The starting design was a 73-residue minibinder that rested its first and fourth helices against a thioredoxin-like fold domain-containing protein from Bacillota.

Target sequence: MKHVRMMYLKGCPHCKAAFAMVKQLQEAYPELRDIHIETIEEQEHKELADSLDYWYVPTYFVDGEKLLEGVPSVDQIERVLRAAL

Starting binder sequence: GQEEMKEQAKIFDKILQGEATEEDAKRLAELGLIVKSEEEAKEFIAEMQRIVKEEGQKKAKEIMKMYARMAQQ

Predicted complex (target, then binder):
């Protein structure tokens, strides 16, 4: 499985929505349950966040490639998870 | 919407690299997310480029992230 990283900001409503969408998708689809997402809060990891190519939260990288940035949809989150298979 | 935010992000990347043009200033003003006139856009670009030169890309990006995310509402 490929490495998945989520950059987020504590208290961000779009980030909360993304977390919920991941939970829903992993509950609905057994093949997605083994995907581990490294979740990085950008203020707790400023040096790392400053080194990454993104402007908006949430942002998902799969093996270092940015696949989703900004307001998430369930379809976009599913594409991120399936890209990690 | 999302398309305008993506266009703004591309312009912000050009500002960080010192590659922003007068056309980018016009487009930033047309998007209207953080500045409302071409004059304001040019002033914003000049200030961010000054910060890149004097304080580094990381500091300028931190400031531009703040502006971009305030407009995301």
């Amino acid at each position: 499985m490929k490495h998945v990283r989520m950059m987020y900001l504590k208290g961000c409503p779009h980030c909360k929505a993304a977390f919920a969408m991941v939970k829903q998708l992993q509950e609905a689809y057994p093949e997605l349950r083994d995907i581990h997402i490294e979740t990085i809060e950008e203020q707790e990891h400023k040096e790392l966040a400053d080194s990454l190519d993104y402007w908006y939260v949430p942002t998902y990288f799969v093996d270092g490639e940015k696949l989703l940035e900004g307001v998430p949809s369930v379809d976009q989150i599913e594409r991120v998870l399936r890209a990690a298979l | 919407g999302q398309e305008e935010m993506k266009e703004q992000a591309k312009i912000f990347d050009k500002i960080l690299q010192g590659e922003a043009t007068e056309e980018d200033a016009k487009r930033l003003a047309e998007l209207g997310l953080i500045v409302k006139s071409e004059e304001e856009a040019k002033e914003f670009i000049a200030e961010m480029q000054r910060i890149v030169k004097e304080e580094g890309q990381k500091k300028a990006k931190e400031i531009m992230k703040m502006y971009a995310r305030m407009a995301q509402q």

Every structure here was modelled, and each statement about binding is a prediction drawn from the modelled interface, not a measurement.

The interface centred on target loop residues Trp55 and Tyr56. Binder residues Ala9, Phe12, Asp13, Leu16, Lys61, Met64 and Lys65 surrounded the tryptophan, while Met5, Gln8, Ala68 and Gln72 met the tyrosine. Binder Lys58 and Arg69 reached acidic side chains nearby. Each step altered the baseline, meaning the best binder so far.

## Step 1: Lys61 and Ala68

Phenylalanine went in place of both Lys61 and Ala68. The lysine had packed against target Trp55 and hydrogen-bonded to the backbone of target Leu52 and Tyr54; the alanine had touched target Tyr56. Computed binding fell steeply. The variant had no reliable placement, perhaps because the rings crowded the target loop, and the baseline stood.

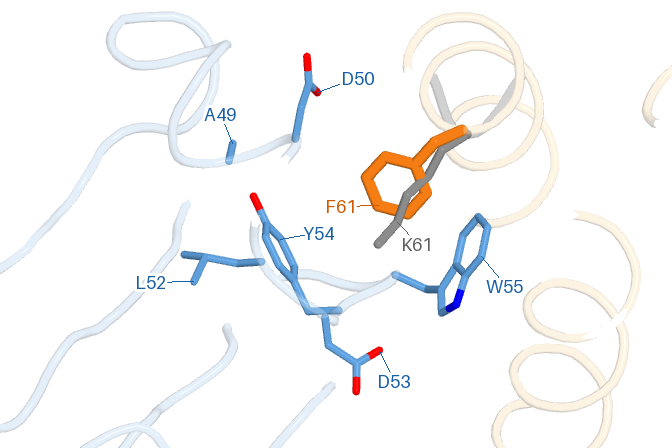
Phenylalanine (orange) in place of Lys61 (gray), overlaid on the earlier pose, with target residues including Leu52, Tyr54 and Trp55 in blue. In every panel, a dashed line is a polar contact in that particular model; a bond that most other predictions lack is treated as absent in the text.

## Step 2: Met5

Valine was tried in place of Met5, which lay against target Tyr56 and hydrogen-bonded to it through the binder backbone. The variant was predicted to bind more weakly and was dropped. Valine kept the packing but lost the bond, possibly because its branching near the backbone shifted the helix.

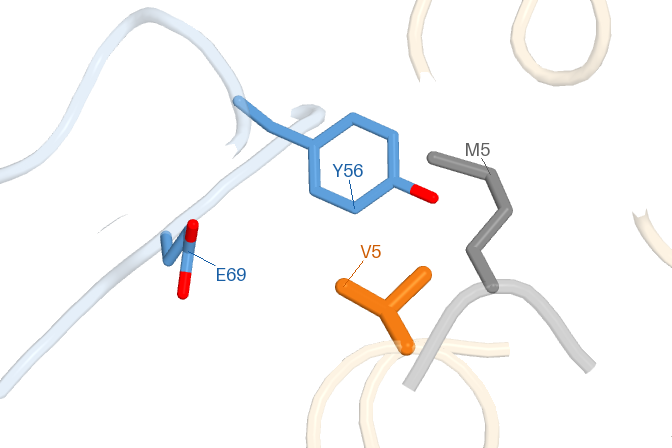
Valine in place of Met5, with target Tyr56 and Glu69.

## Step 3: Lys65 and Arg69

Valine went in place of both Lys65, which flanked target Trp55, and Arg69. On the target, the arginine had formed a salt bridge with Glu42, hydrogen-bonded to the Trp55 backbone and touched Val57. Predicted binding was far weaker, and the pair was discarded. No dependable pose emerged; short, nonpolar side chains presumably lacked the necessary reach and charge.

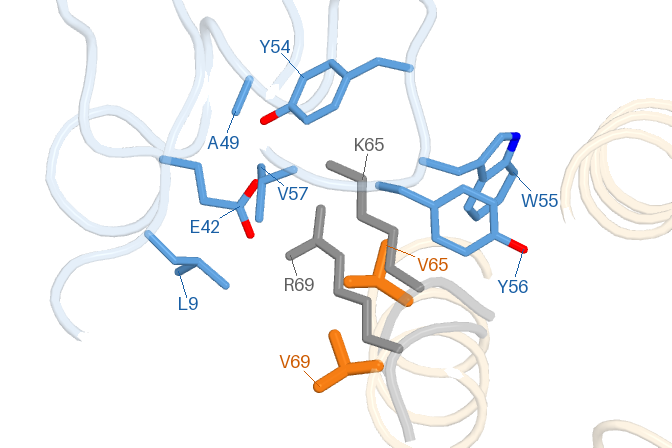
Valine in place of Lys65 and Arg69, with target Glu42, Trp55 and Val57.

## Step 4: Ala9 and Asp13

This step put tryptophan in place of Ala9 and leucine in place of Asp13. Both old residues touched target Trp55, the aspartate also hydrogen-bonding to it. Computed binding went down sharply, leaving the baseline unchanged. The complex could not be modelled with confidence, so crowding and a lost hydrogen bond remained guesses.

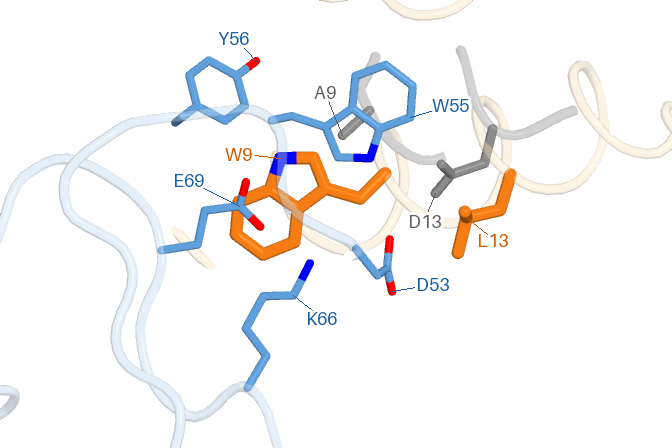
Tryptophan in place of Ala9 and leucine in place of Asp13, with target Asp53, Trp55 and Tyr56.

## Step 5: Ala68

Leucine went in place of Ala68, whose methyl group met target Tyr56. This design was predicted to bind more tightly and became the baseline. Leucine reached both Trp55 and Tyr56 of the target. The added nonpolar packing probably outweighed the loss of binder Gln8's hydrogen bond to that tyrosine.

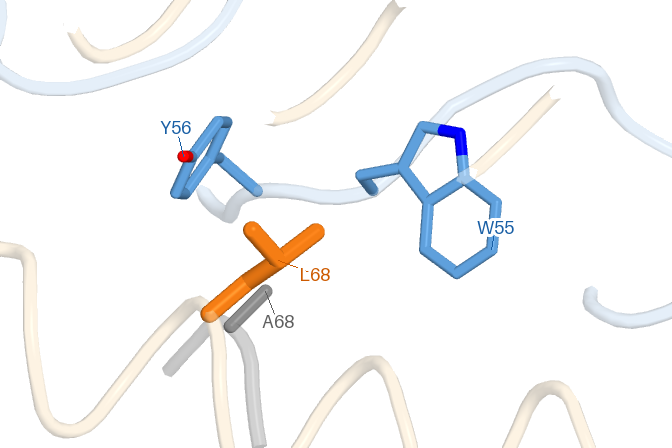
Leucine in place of Ala68, with target Trp55 and Tyr56.

## Step 6: Leu68

Tyrosine was tried in place of Leu68, which spanned target Trp55 and Tyr56. Computed binding went down, so leucine stayed. The new ring packed only against target Tyr56, and binder Asp13, Lys61 and Arg69 lost contacts. Although hydrogen bonds formed elsewhere, the rigid ring seemed to disturb the fit.

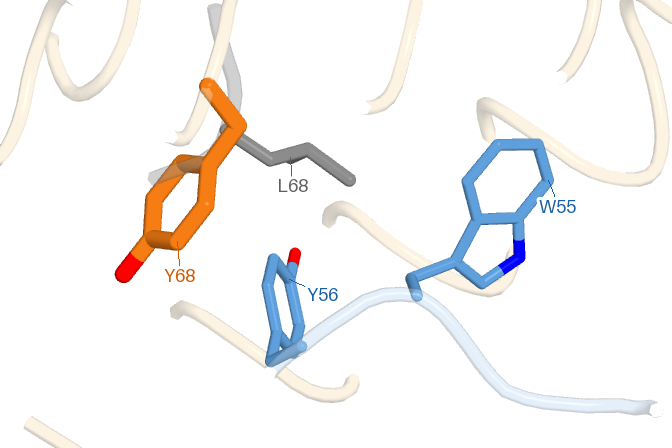
Tyrosine in place of Leu68, with target Trp55 and Tyr56.

## Step 7: Asp13

Phenylalanine went in place of Asp13, which packed against and hydrogen-bonded to target Trp55 while lying near the like-charged target Asp53. Weaker binding was predicted, and aspartate was retained. Phenylalanine only grazed the tryptophan, suggesting that relief from charge repulsion did not repay the lost contacts.

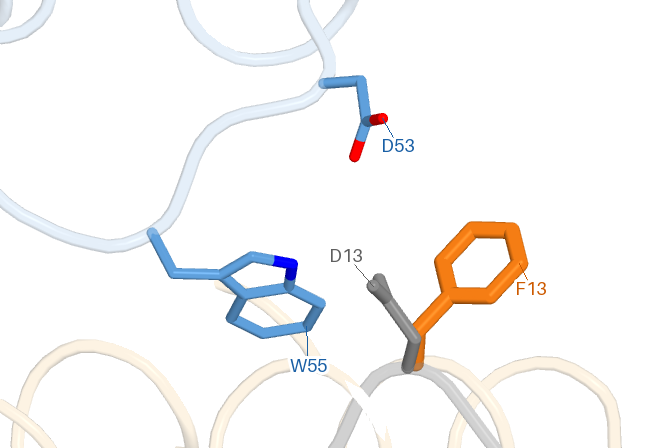
Phenylalanine in place of Asp13, with target Asp53 and Trp55.

## Step 8: Arg69

The sole substitution was valine in place of Arg69, the partner of target Glu42, Trp55 and Val57. The variant was predicted to bind much more weakly and was set aside. Valine merely brushed target Leu9. Binder Lys65 took over the salt bridge, but apparently could not replace arginine's combination of charge, hydrogen bonding and packing.

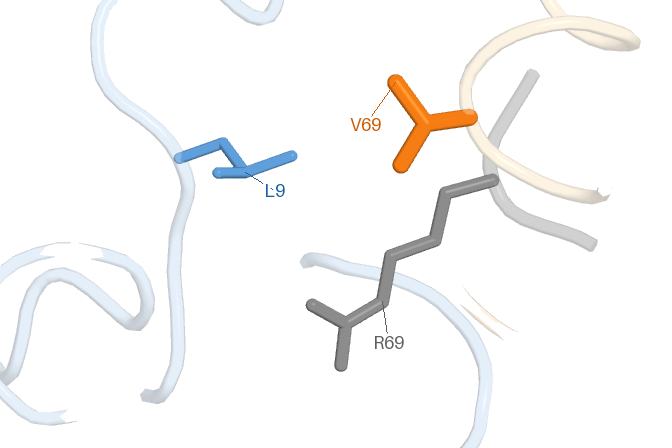
Valine in place of Arg69, with target Leu9 and the old binder overlaid on the new pose.

## Step 9: Asp13

Isoleucine was tried in place of Asp13, the hydrogen-bonding neighbour of target Trp55. Computed binding dropped a long way, and the baseline held. Isoleucine packed against the ring but could not hydrogen-bond, and binder Lys61 lost its bond to the target Tyr54 backbone. Nonpolar contact alone seemed a poor exchange.

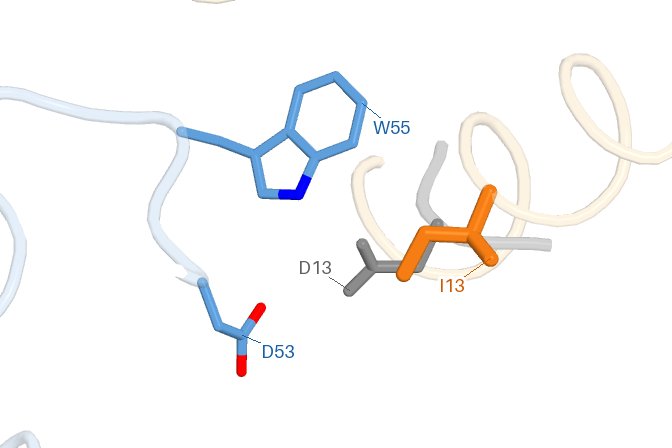
Isoleucine in place of Asp13, with target Asp53 and Trp55.

## Step 10: Leu68

Phenylalanine went in place of Leu68, which rested on target Trp55 and Tyr56. Much weaker binding was predicted, and leucine again stayed. There was no trustworthy pose to inspect, but together with the tyrosine result this suggested a space ill suited to aromatic rings.

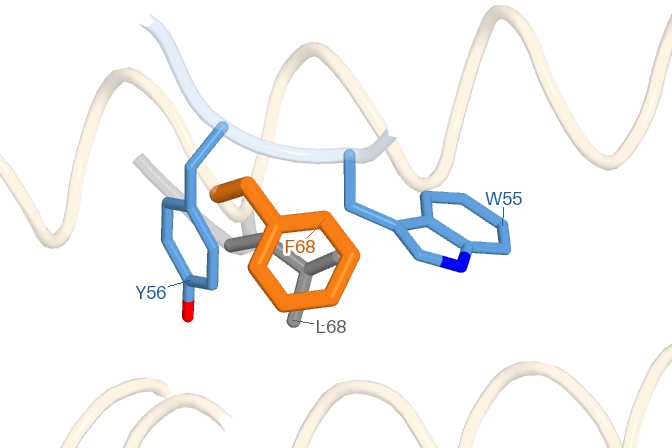
Phenylalanine in place of Leu68, with target Trp55 and Tyr56.

## Step 11: Glu62

Tryptophan was tried in place of Glu62, which had no lasting contact with the target. Computed binding went up sharply, making this the baseline. The indole lay against target Glu42, Lys46 and Ala49 and hydrogen-bonded to target Asp50, while binder Lys65 gained packing against target Tyr54. The substitution probably helped by covering more surface and removing a negative charge near acidic residues.

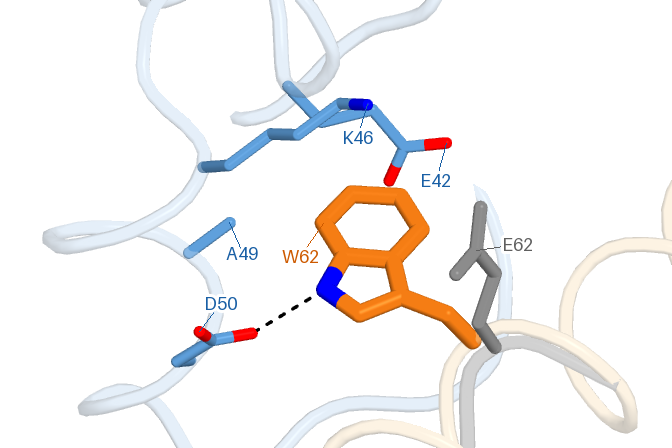
Tryptophan in place of Glu62, with target Glu42, Lys46, Ala49 and Asp50.

## Step 12: Lys58 and Leu68

This step put glutamate in place of Lys58, which touched target Asp50, and alanine in place of Leu68, which touched target Trp55 and Tyr56. The pair was predicted to bind far more weakly and was rejected. Glutamate brought a like charge near the aspartate, and alanine no longer reached the tryptophan. Both could have contributed.

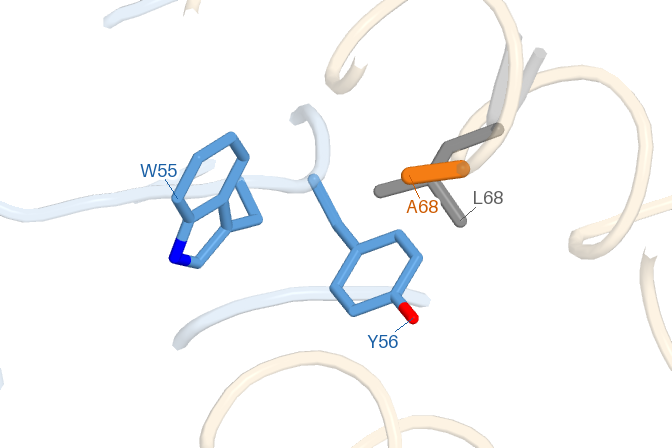
Alanine in place of Leu68, with target Trp55 and Tyr56.

## Step 13: Lys61 and Gln72

Methionine went in place of Lys61, and aspartate in place of Gln72. The lysine had contacted target Trp55 and the Tyr54 backbone, the glutamine target Tyr56. Computed binding was essentially unchanged, so neither was adopted. Methionine packed against target Asp50 and Trp55, while aspartate only skimmed target His14. New packing may have offset the lost contacts.

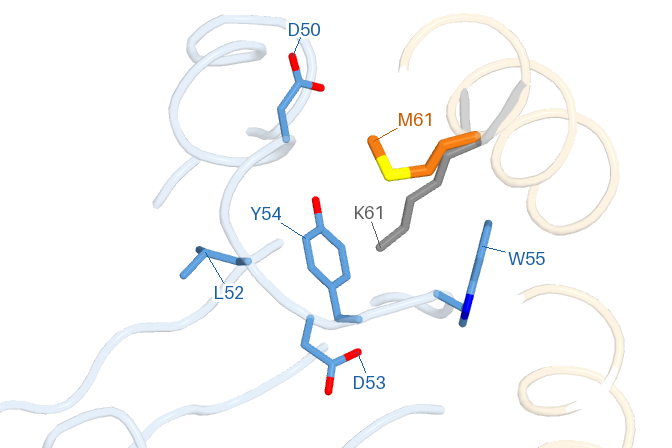
Methionine in place of Lys61, with target Asp50, Tyr54 and Trp55.

## Step 14: Phe12 and Lys65

Valine was tried in place of Phe12, with phenylalanine in place of Lys65. Both old residues bordered target Trp55, and the lysine also packed against and hydrogen-bonded to target Tyr54. Predicted binding weakened greatly, and both substitutions were dropped. The pose was uncertain; the pocket around the tryptophan may have lost its shape.

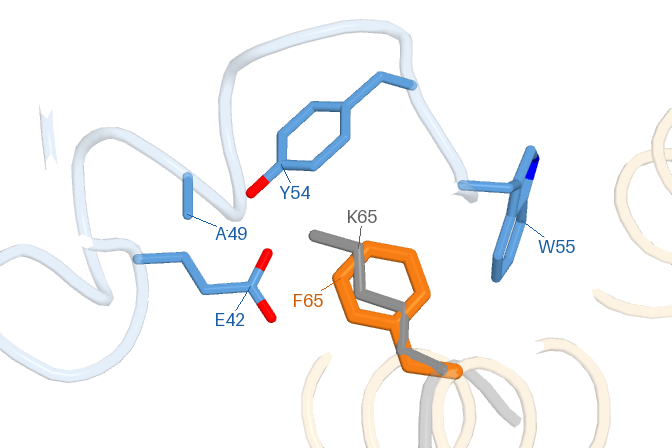
Phenylalanine in place of Lys65, with target Tyr54 and Trp55.

## Step 15: Gln72

Lysine went in place of Gln72, a loop residue lying against target Tyr56. Computed binding fell heavily, so glutamine remained. Lysine made no persistent contact, and other contacts shifted along both helices. Those changes did not readily explain so large a drop, since step 13 had also lost the tyrosine contact.

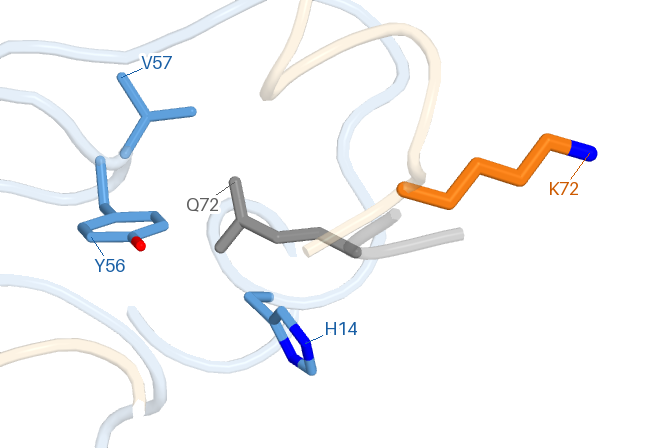
Lysine in place of Gln72, with target His14, Tyr56 and Val57.

## Step 16: Arg69

Valine was tried again in place of Arg69, now with binder Trp62 present. Here the arginine touched target Leu9, Tyr56 and Val57, besides making its salt bridge and backbone hydrogen bond. The variant was predicted to bind more weakly and was not kept. Only the packing against target Leu9 survived. The penalty was milder than in step 8, perhaps because binder Trp62 supplied another anchor.

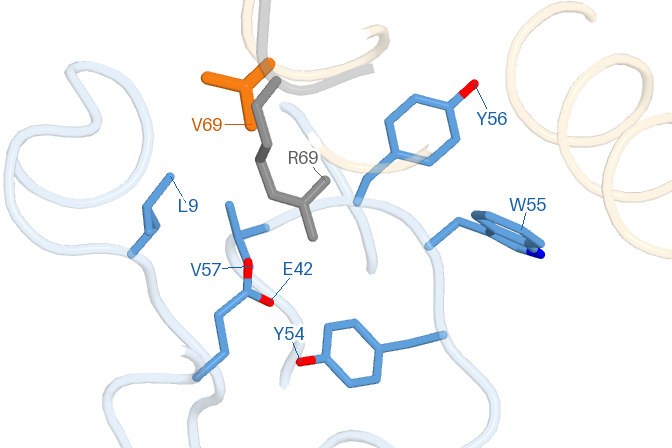
Valine in place of Arg69, with target Leu9, Glu42, Trp55, Tyr56 and Val57.

## Step 17: Lys58

Glutamate alone went in place of Lys58, the neighbour of target Asp50. Computed binding declined, and the baseline stood. Glutamate still touched the aspartate, but their negative charges probably repelled each other. Binder Lys61 also moved its hydrogen bond from the backbone of target Tyr54 to that of Leu52.

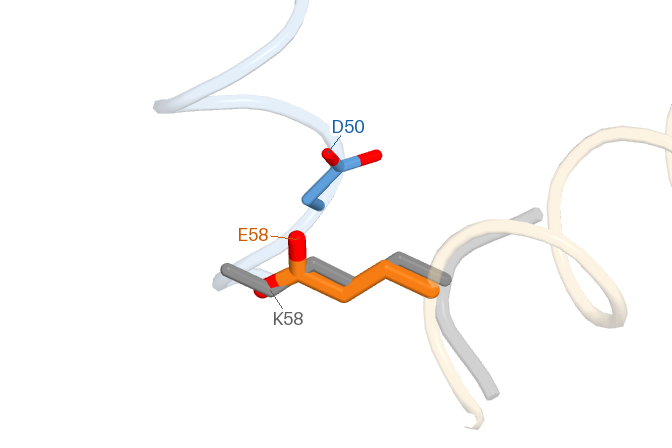
Glutamate in place of Lys58, with target Asp50.

## Step 18: Lys58

Glutamine was tried in place of Lys58, again beside target Asp50. The prediction was for weaker binding, so lysine was kept. Glutamine preserved the packing without adding a like charge, which suggested that lysine's positive charge was itself useful.

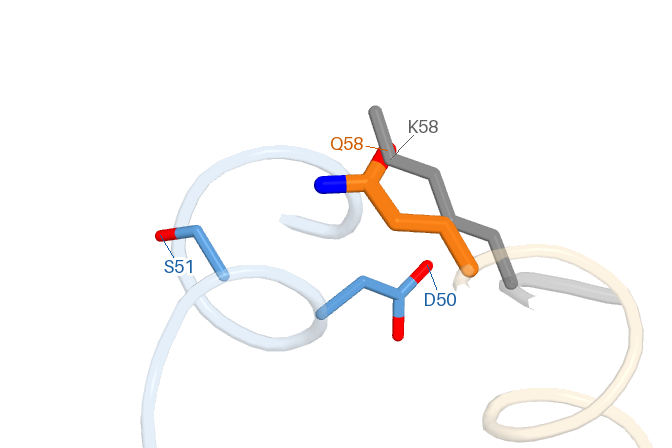
Glutamine in place of Lys58, with target Asp50 and Ser51.

## Step 19: Met5 and Gln8

This step put asparagine in place of Met5 and leucine in place of Gln8. The methionine had packed against target Tyr56 and bonded to it through the binder backbone; the glutamine by now only grazed it. The design was predicted to bind much more tightly and became the baseline. Each new residue made the same contacts as its predecessor, and binder Asp13 lost its hydrogen bond to target Trp55. The contacts did not explain the gain, and neither substitution could be credited alone.

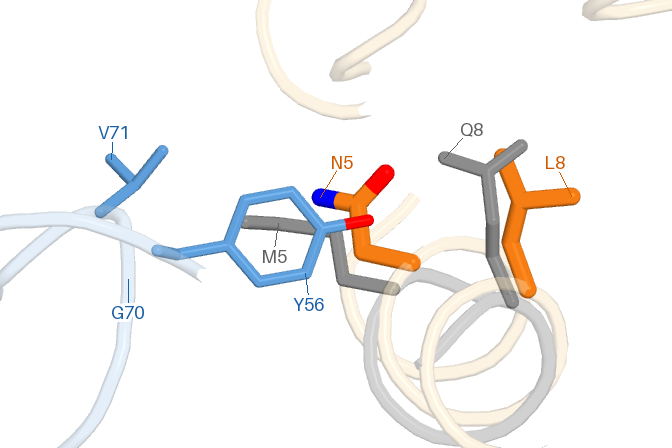
Asparagine in place of Met5 and leucine in place of Gln8, with target Tyr56, Gly70 and Val71.

## The resulting design

The best design came from step 19. It carried Asn5, Leu8, Trp62 and Leu68, had a confidently modelled interface, and was predicted to bind far more tightly than the start.

Final binder sequence: GQEENKELAKIFDKILQGEATEEDAKRLAELGLIVKSEEEAKEFIAEMQRIVKEEGQKKAKWIMKMYLRMAQQ

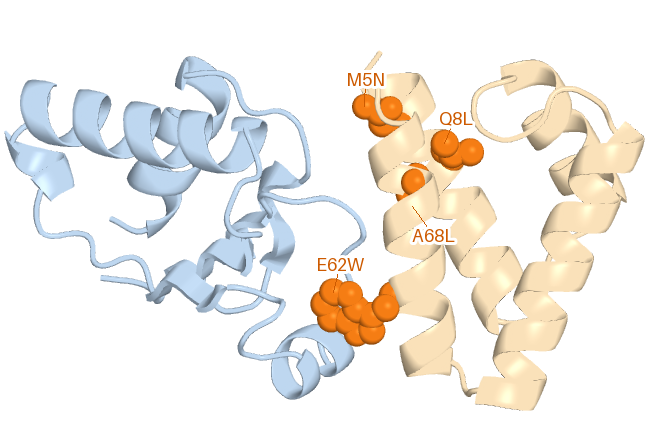
The final complex, with the target pale blue, the binder pale orange and side chains that differ from the start as orange spheres.

## What the predictions favoured

The predictions favoured a binder that enclosed target Trp55 and Tyr56. Binder Ala9, Phe12, Asp13, Leu16, Lys61, Met64 and Lys65 lined the tryptophan, Asn5 and Gln72 met the tyrosine, and leucine at position 68 bridged the rings. Binder Asn5 and Leu8 were supported only as a pair. Aspartate did better than hydrophobic residues at position 13, although its hydrogen bond was absent from the final model.

Against the target's acidic Glu42 and Asp50, the preferred binder residues were a positive lysine at 58, a broad, hydrogen-bond-donating tryptophan at 62 and a long, salt-bridging arginine at 69.

Computed binding argued against aromatic rings at binder position 68, valine at 5 or 69, lysine at 72, and loss of the positive charge at 58. Paired substitutions that introduced a ring at 9, 61 or 65 also fared badly. An added ring helped only at position 62, where the old side chain had no settled contact with the target.